Variants of a minibinder against a 7-cyano-7-deazaguanine reductase

The target is NADPH-dependent 7-cyano-7-deazaguanine reductase from Acidithiobacillus ferrooxidans.

Target sequence: MPSQPSRELERFSNPHPERDYVVHMDLPEFTCLCPLTGQPDFAHFMLDFIPDQHNVELKSLKLYLWSFRDEGAFHEAMTNRIADDLIGLINPRYLRLLGRWYVRGGITTDVLIEHRQPGWQNPDILGQLPTVRWAQHQPGH

Starting binder, the first reference: GMSEKAREARLREVWLLMQDTFAFIVKSPIYKDIRGAEEGYAALDELIVEFDELAGNMEKKEKNFREGLQRMIVRSRGWFADLKAQ

A model of the two together, with the target as the first chain:
């Protein structure tokens, strides 16, 4: 059977829970629909997380994101939903999700979500994360 | 001739293919993949012809989708023209 979209995110055990390390993923092909008009929306998601006990399984993440392509949702709601689903799945020490939505109606929207486990701190590794750049990029940004 | 049920099913399929194809096109500036973008636009052009034939007199949702996508296509083609000029 060919691959099909699925809302079932999967996880696997963190192979090195004894140290903090960053997983950075570019997820540039996201699409869904405007909930009011049905016009298409497109986004580049940039995900950074530091796993605790679990990592997200990459194929399941791909199919999960693809599963929204015909769903209507506000940019803010969709970005928060994806972040909440990931946080709920893997309970990371740190997670940052940037949703960079393609221009529509002359407006670009960036949504940034950050999550930290209570009591976790690691300012040195956080200083090494990619700099967030707002609405400075050309089409597709 | 295609039955109305088959036409509606194919229209929905073409709709989804257009979304997926444009999502592929707009990632191309990140990777500077001009050839991939051009191939994507060629594929999208064929899908648009099929969409327009299947939709006929478009309902409001189809019209909004089609017009919204058209504006995005025009804007993205302008950006790729600038990228190719670099």
């Amino acid at each position: 059977m060919p691959s099909q979209p699925s809302r079932e995110l999967e996880r696997f055990s963190n192979p090195h829970p004894e140290r903090d390390y960053v997983v950075h993923m570019d997820l540039p092909e996201f699409t869904c629909l405007c909930p009011l008009t049905g016009q298409p929306d497109f986004a580049h998601f940039m995900l950074d997380f530091i796993p605790d006990q679990h990592n997200v399984e990459l194929k399941s993440l791909k199919l999960y994101l693809w599963s929204f392509r015909d769903e209507g949702a506000f940019h803010e709601a969709m970005t928060n939903r994806i972040a909440d689903d990931l946080i709920g799945l893997i309970n990371p020490r740190y997670l940052r999700l940037l949703g960079r939505w393609y221009v529509r109606g002359g407006i670009t929207t960036d949504v940034l979500i950050e999550h930290r486990q209570p009591g976790w701190q690691n300012p040195d590794i956080l200083g090494q994360l990619p700099t967030v750049r707002w609405a400075q990029h050309q089409p597709g940004h | 001739g295609m039955s109305e049920k088959a036409r509606e099913a194919r229209l929905r399929e073409v709709w989804l293919l257009m979304q997926d194809t444009f999502a592929f096109i707009v990632k191309s500036p990140i990777y500077k993949d001009i050839r991939g973008a051009e191939e994507g636009y060629a594929a999208l052009d064929e899908l648009i012809v099929e969409f327009d034939e299947l939709a006929g007199n478009m309902e409001k949702k189809e019209k909004n989708f089609r017009e919204g996508l058209q504006r995005m296509i025009v804007r993205s083609r302008g950006w790729f023209a600038d990228l190719k000029a670099q």

All structures, and all verdicts on whether an edit strengthens, weakens or maintains binding, are computed rather than measured.

1. Can you tell whether A23Q and M72Y affect how the binder binds the target? Result: They seem to, as predicted binding weakens greatly. In the reference, binder A23 lies against target E29, T31 and F42, and binder M72 sits among target P40, F42, Y102 and R104. The variant cannot be placed reliably. Either larger side chain may crowd the surface around target F42.

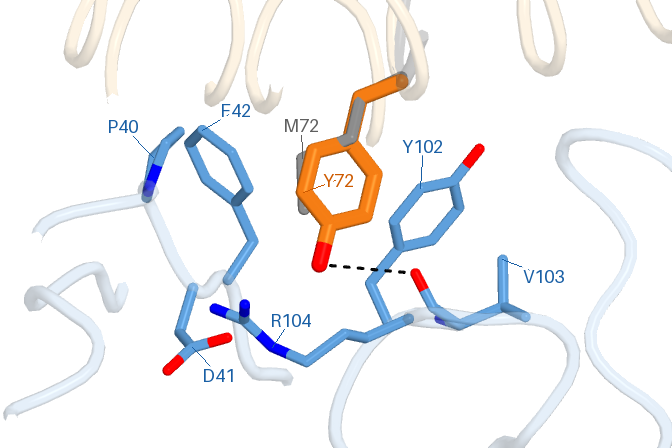
M72Y beside target P40, F42, Y102 and R104, with the old side chain gray, the new one orange and target residues blue. Here and below, any dashes link polar atoms that lie close in one sampled model; some don't hold up in repeat predictions, and the text doesn't count them.

2. Would the binder bind better or worse after F22D and P29M? Result: Far worse, by prediction. Binder F22 rests on target F42 in the reference, while binder P29 only grazes target P139. No dependable complex emerges for the variant. Putting a charge where two aromatic side chains meet is a plausible cause, though P29M may contribute.

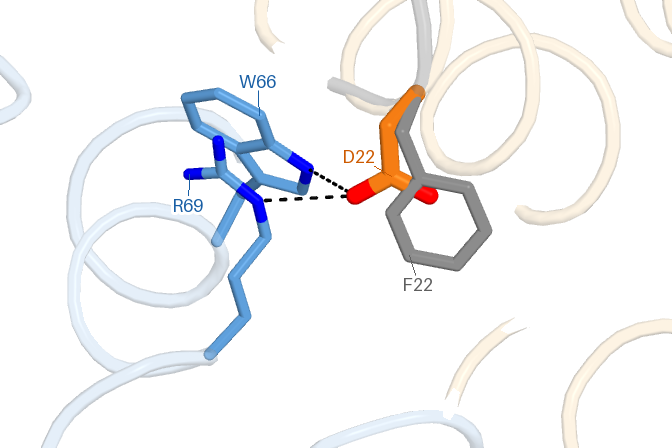
F22D with target W66 and R69, the old binder overlaid on the new pose.

3. Does the binder bind the target better with R71E and R75N? Result: No, predicted binding is about the same, and neither edit is kept. Binder position 71 goes from brushing target Q39 to hydrogen bonding with the backbone of target G105. Binder N75 touches target V103, as the arginine does. Binder L69 and M72 lose some packing, which may offset the new bond.

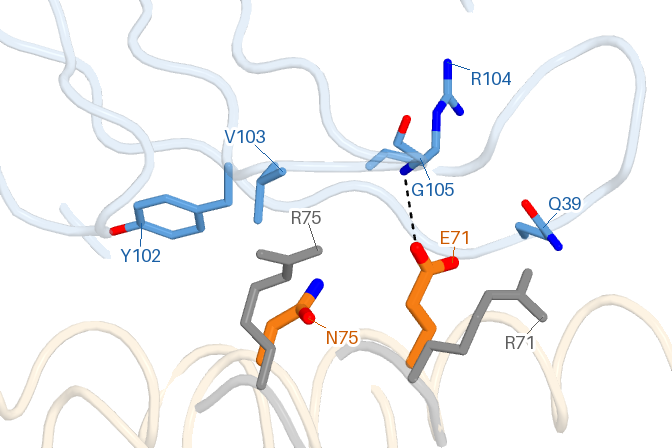
R75N and R71E near target Q39, V103 and G105.

4. Is this binder improved by L69V and M72F? Result: It appears not; modelled binding worsens sharply. Binder L69 and M72 both cover target P40 and F42 in the reference, whereas the variant's placement is uncertain. Valine may be too short to reach this patch, or phenylalanine too bulky and rigid to fit it.

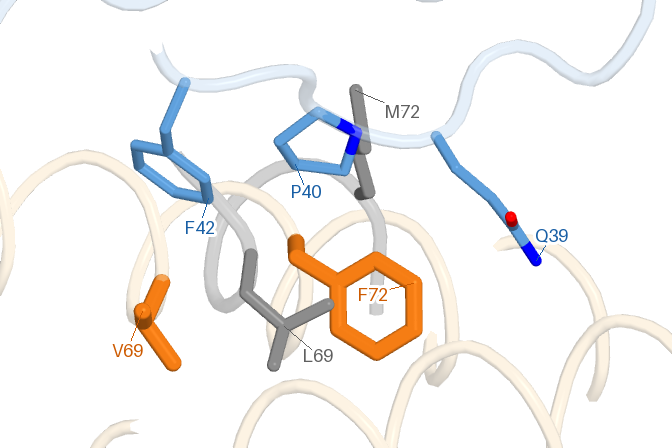
M72F and L69V with target Q39, P40 and F42, the old binder overlaid on the new pose.

5. With L16E and F22M, is binding to the target tightened or loosened? Result: Greatly loosened, by the look of the prediction. In the reference, binder L16 leans on target R69 and binder F22 on target F42. Glutamate could in principle pair with that arginine, but no trustworthy arrangement is found. Poorer hydrophobic packing at either position may be responsible.

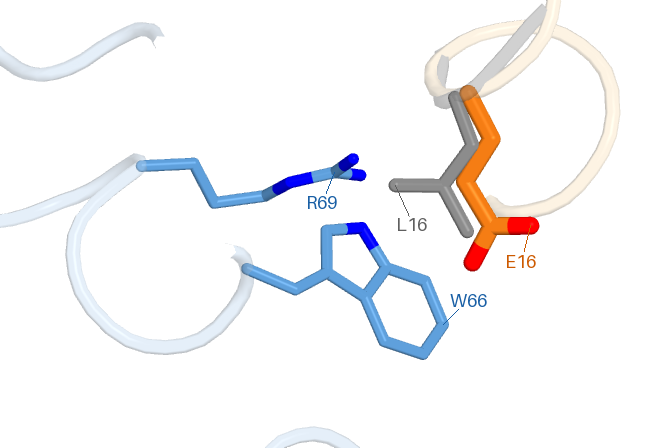
L16E with target W66 and R69, the old binder overlaid on the new pose.

6. Is complex formation favoured or disfavoured by W15R, V26M and R75H? Result: Strongly favoured in the prediction, and this variant becomes the reference. Binder W15 and V26 hardly reach the target, whereas R15 forms a salt bridge with target D70 and M26 lies against target Y102 and P139. Binder H75 keeps the contact with target V103, adding target Y102 and a hydrogen bond to the target H137 backbone. Binder R12 also pairs with target D70. Charge matching and fuller packing probably help, but no edit can be credited alone.

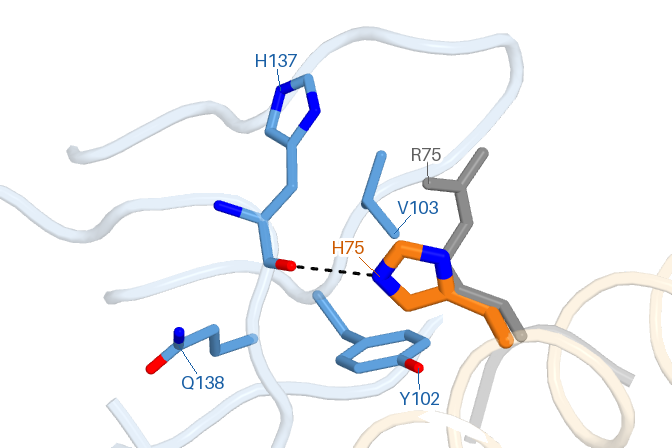
R75H near target Y102, V103 and H137.

7. Do R12K and G68S affect how the binder binds the target? Result: They don't appear to in the model, so the reference stands. Binder K12 preserves the salt bridge to target D70, suggesting that either positive side chain serves. Binder S68 hydrogen bonds to target Q39, which the glycine only skims, without evident benefit.

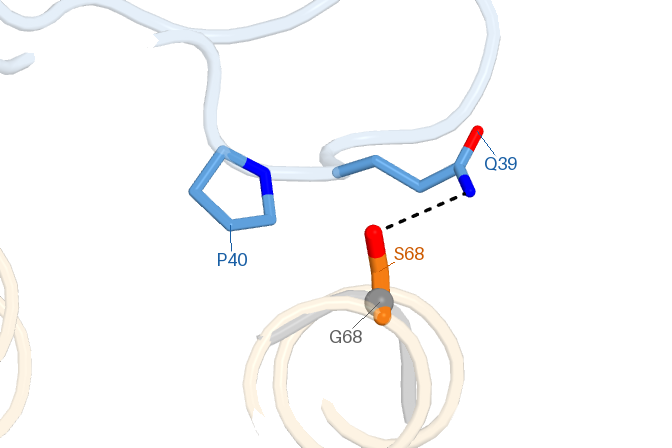
G68S beside target Q39 and P40.

8. Would the binder bind better or worse after D52N, R71E and H75Y? Result: Neither; binding is expected to be similar, and the edits are dropped. Binder position 52 has no lasting target contact either way. Binder E71 again bonds to the target G105 backbone, while binder Y75 keeps target V103 but loses Y102 and H137. Gain and loss may cancel.

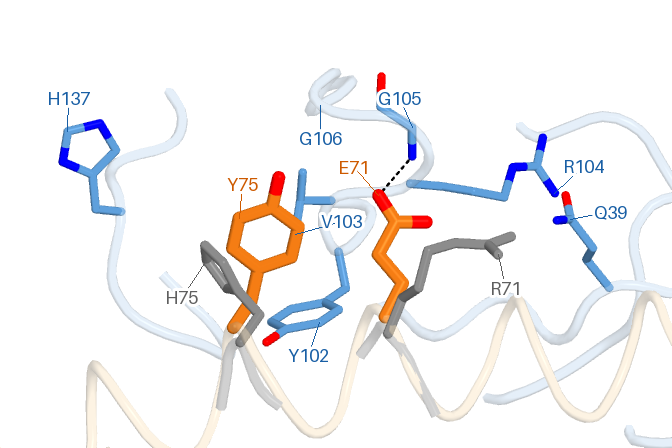
H75Y and R71E near target Y102, V103, G105 and H137.

9. Does the binder bind the target better with N64E and M72I? Result: No, computed binding is about the same, leaving the reference unchanged. Binder position 64 trades a hydrogen bond to the target T37 backbone for one to target Q39. Binder I72 retains target F42 and Y102 but gives up P40 and R104, so a compact hydrophobic side chain seems tolerable here.

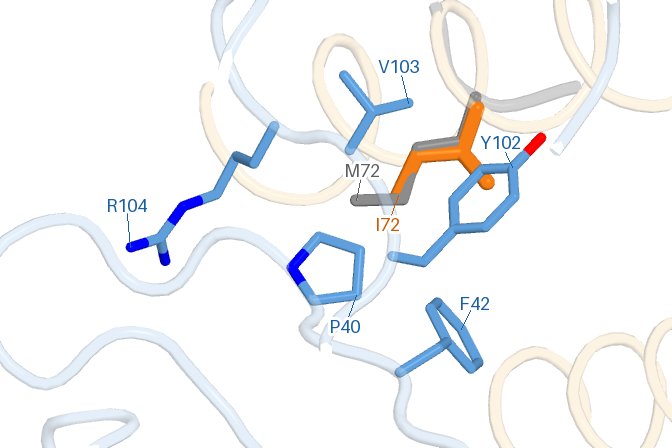
M72I with target P40, F42, Y102 and R104.

10. Is this binder improved by F22M and Y31S? Result: It appears not; predicted binding worsens. Binder M22 still meets target F42, but binder S31 loses the tyrosine's light touch on target D26 and P28. Binder L69 also comes away from target P40 and F42. Either aromatic ring may provide a fit that its replacement cannot.

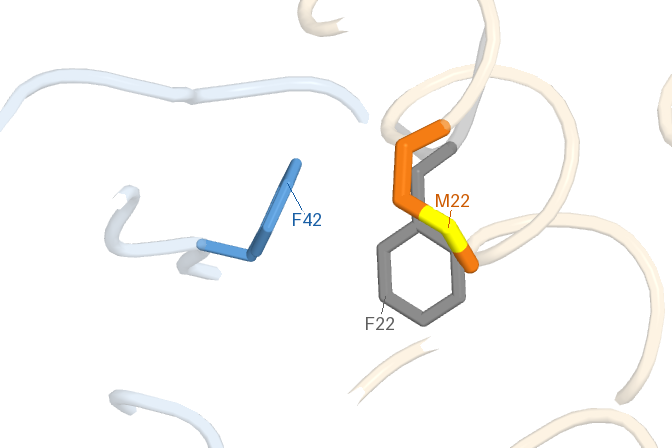
F22M beside target F42.

11. With Q19S, M26I and S76T, is binding tightened or loosened? Result: Loosened, going by the model. Binder Q19 hydrogen bonds to target T31 and the target R69 backbone, and the shorter serine makes neither bond. Binder I26 keeps target Y102 but loses P139, and binder position 76 loses its backbone hydrogen bond to target Y102. Any of these losses could matter.

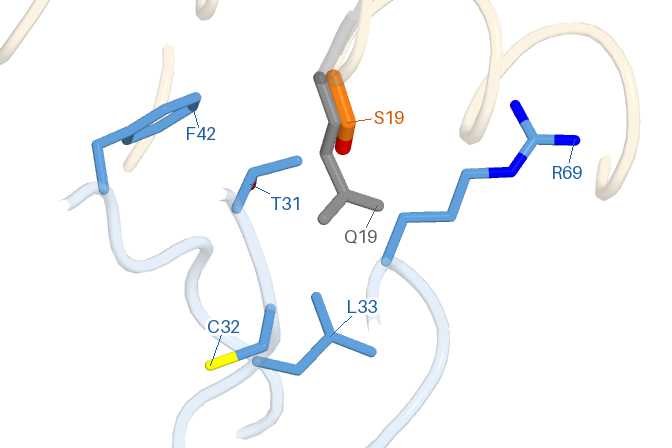
Q19S near target T31, F42 and R69.

12. Is complex formation favoured or disfavoured by M72H and H75N? Result: Slightly favoured, by prediction, and both edits enter the reference. Binder H72 stays against target P40 and F42 and adds a hydrogen bond to the P40 backbone, though it lacks methionine's contact with target R104. Binder N75 keeps only target V103. Histidine's small polar ring at 72 may just outweigh the losses by both packing and bonding.

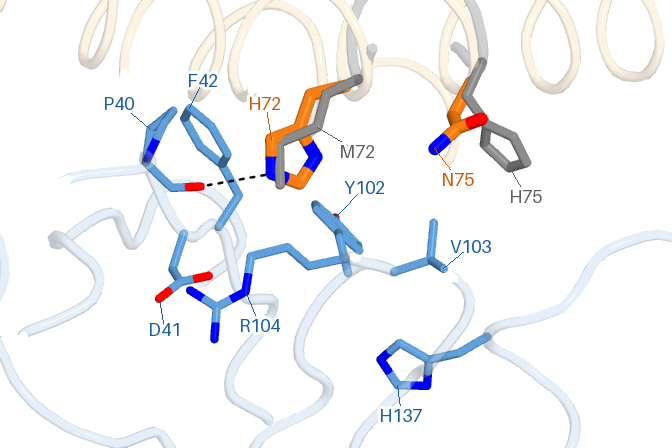
M72H and H75N with target P40, F42, V103 and R104.

13. Can you tell whether Q19L and M26Y affect binding? Result: They seem to, with predicted binding far weaker. Binder L19 settles against target L33 and P40 but cannot make glutamine's hydrogen bonds to target T31 and R69. Binder Y26 adds a hydrogen bond to the existing contact with target Y102, while binder R15 loses target D70. Together with variant 11, this suggests that the glutamine matters, although both variants also alter binder M26.

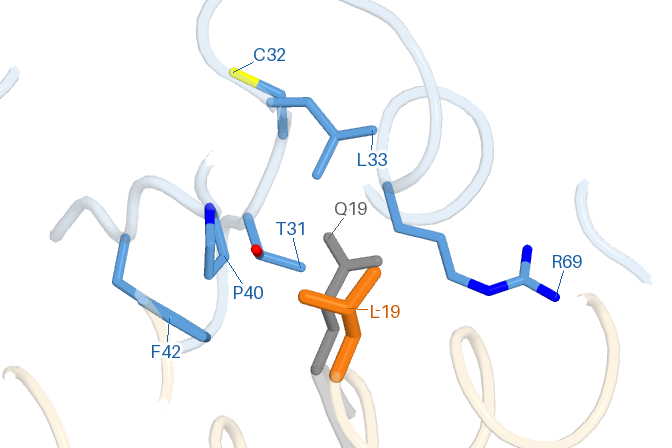
Q19L near target T31, L33, P40 and R69.

14. Would the binder bind better or worse after D20Y and K61T? Result: Worse, the model suggests. Binder D20 hydrogen bonds to target W66 and forms a salt bridge with target R69. Tyrosine gives up both bonds, lying against target M1, P2 and W66 and bonding to the M1 backbone. Binder position 61 loses only a faint touch on target T37, so the missing charge pair is the likelier cause.

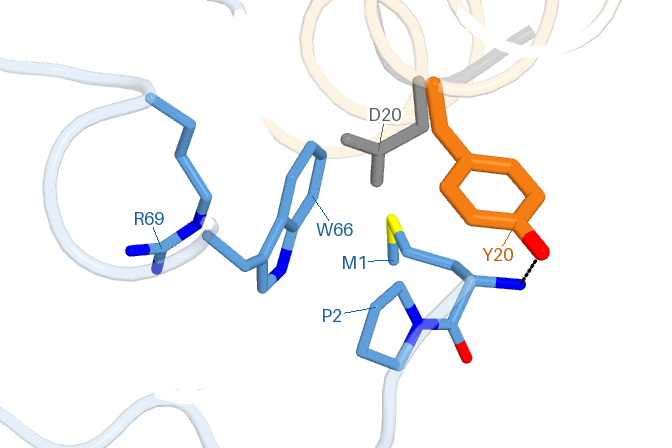
D20Y with target M1, P2, W66 and R69.

15. Does the binder bind the target better with P29I and R71E? Result: Yes, predicted binding is better, and this becomes the reference. Binder position 29 has no stable target contact before or after. Binder R71 has none either, but E71 rests against target R104 and bonds to the target G105 backbone. Binder Y31 also gains a hydrogen bond to target D26. An acid plausibly suits the neighbourhood of target R104, yet variants 3 and 8 contain R71E without benefit, so P29I or the surrounding residues may matter.

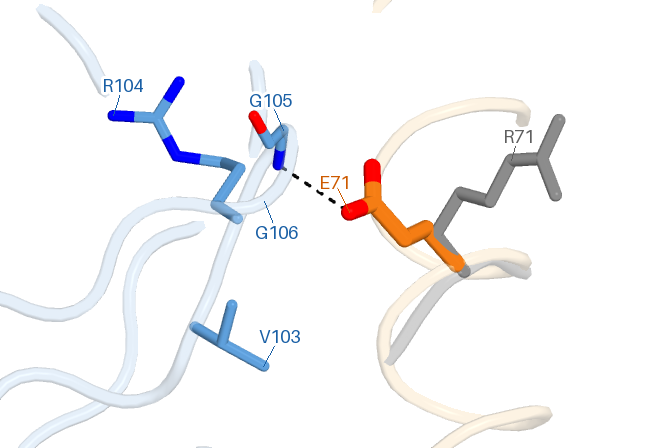
R71E beside target R104 and G105.

16. Is this binder improved by Y31F and W79K? Result: It appears not; modelled binding hardly changes, and the reference stays. Binder F31 still touches target P28 but lacks the hydroxyl that bonds to target D26. Binder K79 meets target H141 in place of tryptophan's partners V103, Q138 and P139. New hydrogen bonds from binder G78 and D82 to the target's tail may compensate.

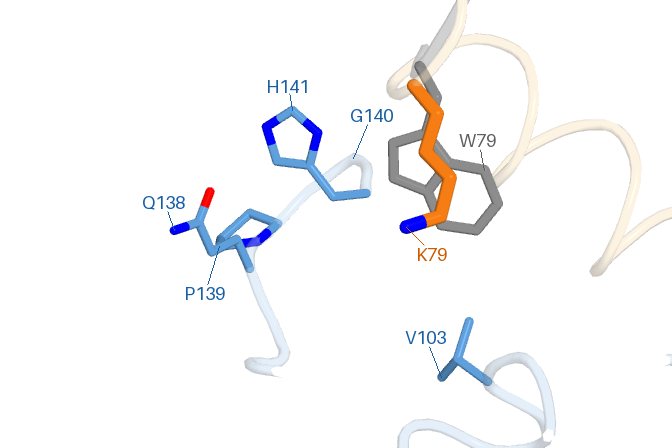
W79K near target V103, Q138, P139 and H141.

The best design overall is variant 15, which carries W15R, V26M, P29I, R71E, M72H and R75N and is predicted to bind far better than the start.

Final sequence: GMSEKAREARLREVRLLMQDTFAFIMKSIIYKDIRGAEEGYAALDELIVEFDELAGNMEKKEKNFREGLQEHIVNSRGWFADLKAQ

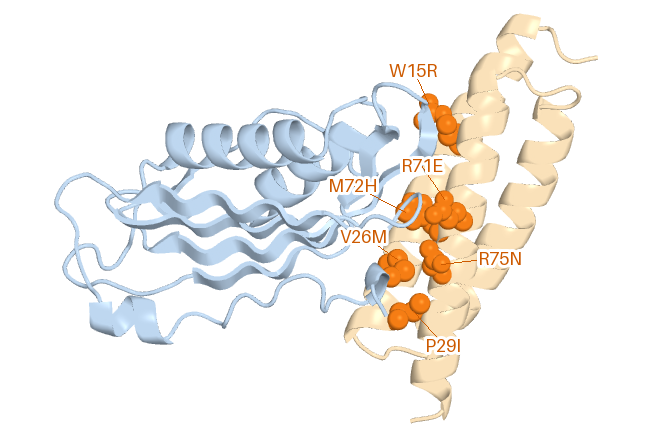
The final complex, with the target pale blue, the binder pale orange and side chains that differ from the start as orange spheres.

Along the binder's first helix, the predictions favour positive side chains at 12 and 15 facing target D70, glutamine at 19 bonding to target T31 and R69, and aspartate at 20 against target W66 and R69. They also favour phenylalanine at 22 and a small residue at 23 over target F42, with methionine at 26 reaching target Y102.

On the third helix, they favour leucine at 69 and histidine or a medium-sized hydrophobic residue at 72, covering the patch around target P40 and F42. In that setting, glutamate at 71 suits target R104 and G105, while binder positions 75 and 79 seem more permissive. Because the edits come in groups, the cautions are inferences: avoid acids at binder positions 16 and 22, large aromatic rings at 72, and replacements that remove the polar bonds at 19 and 20.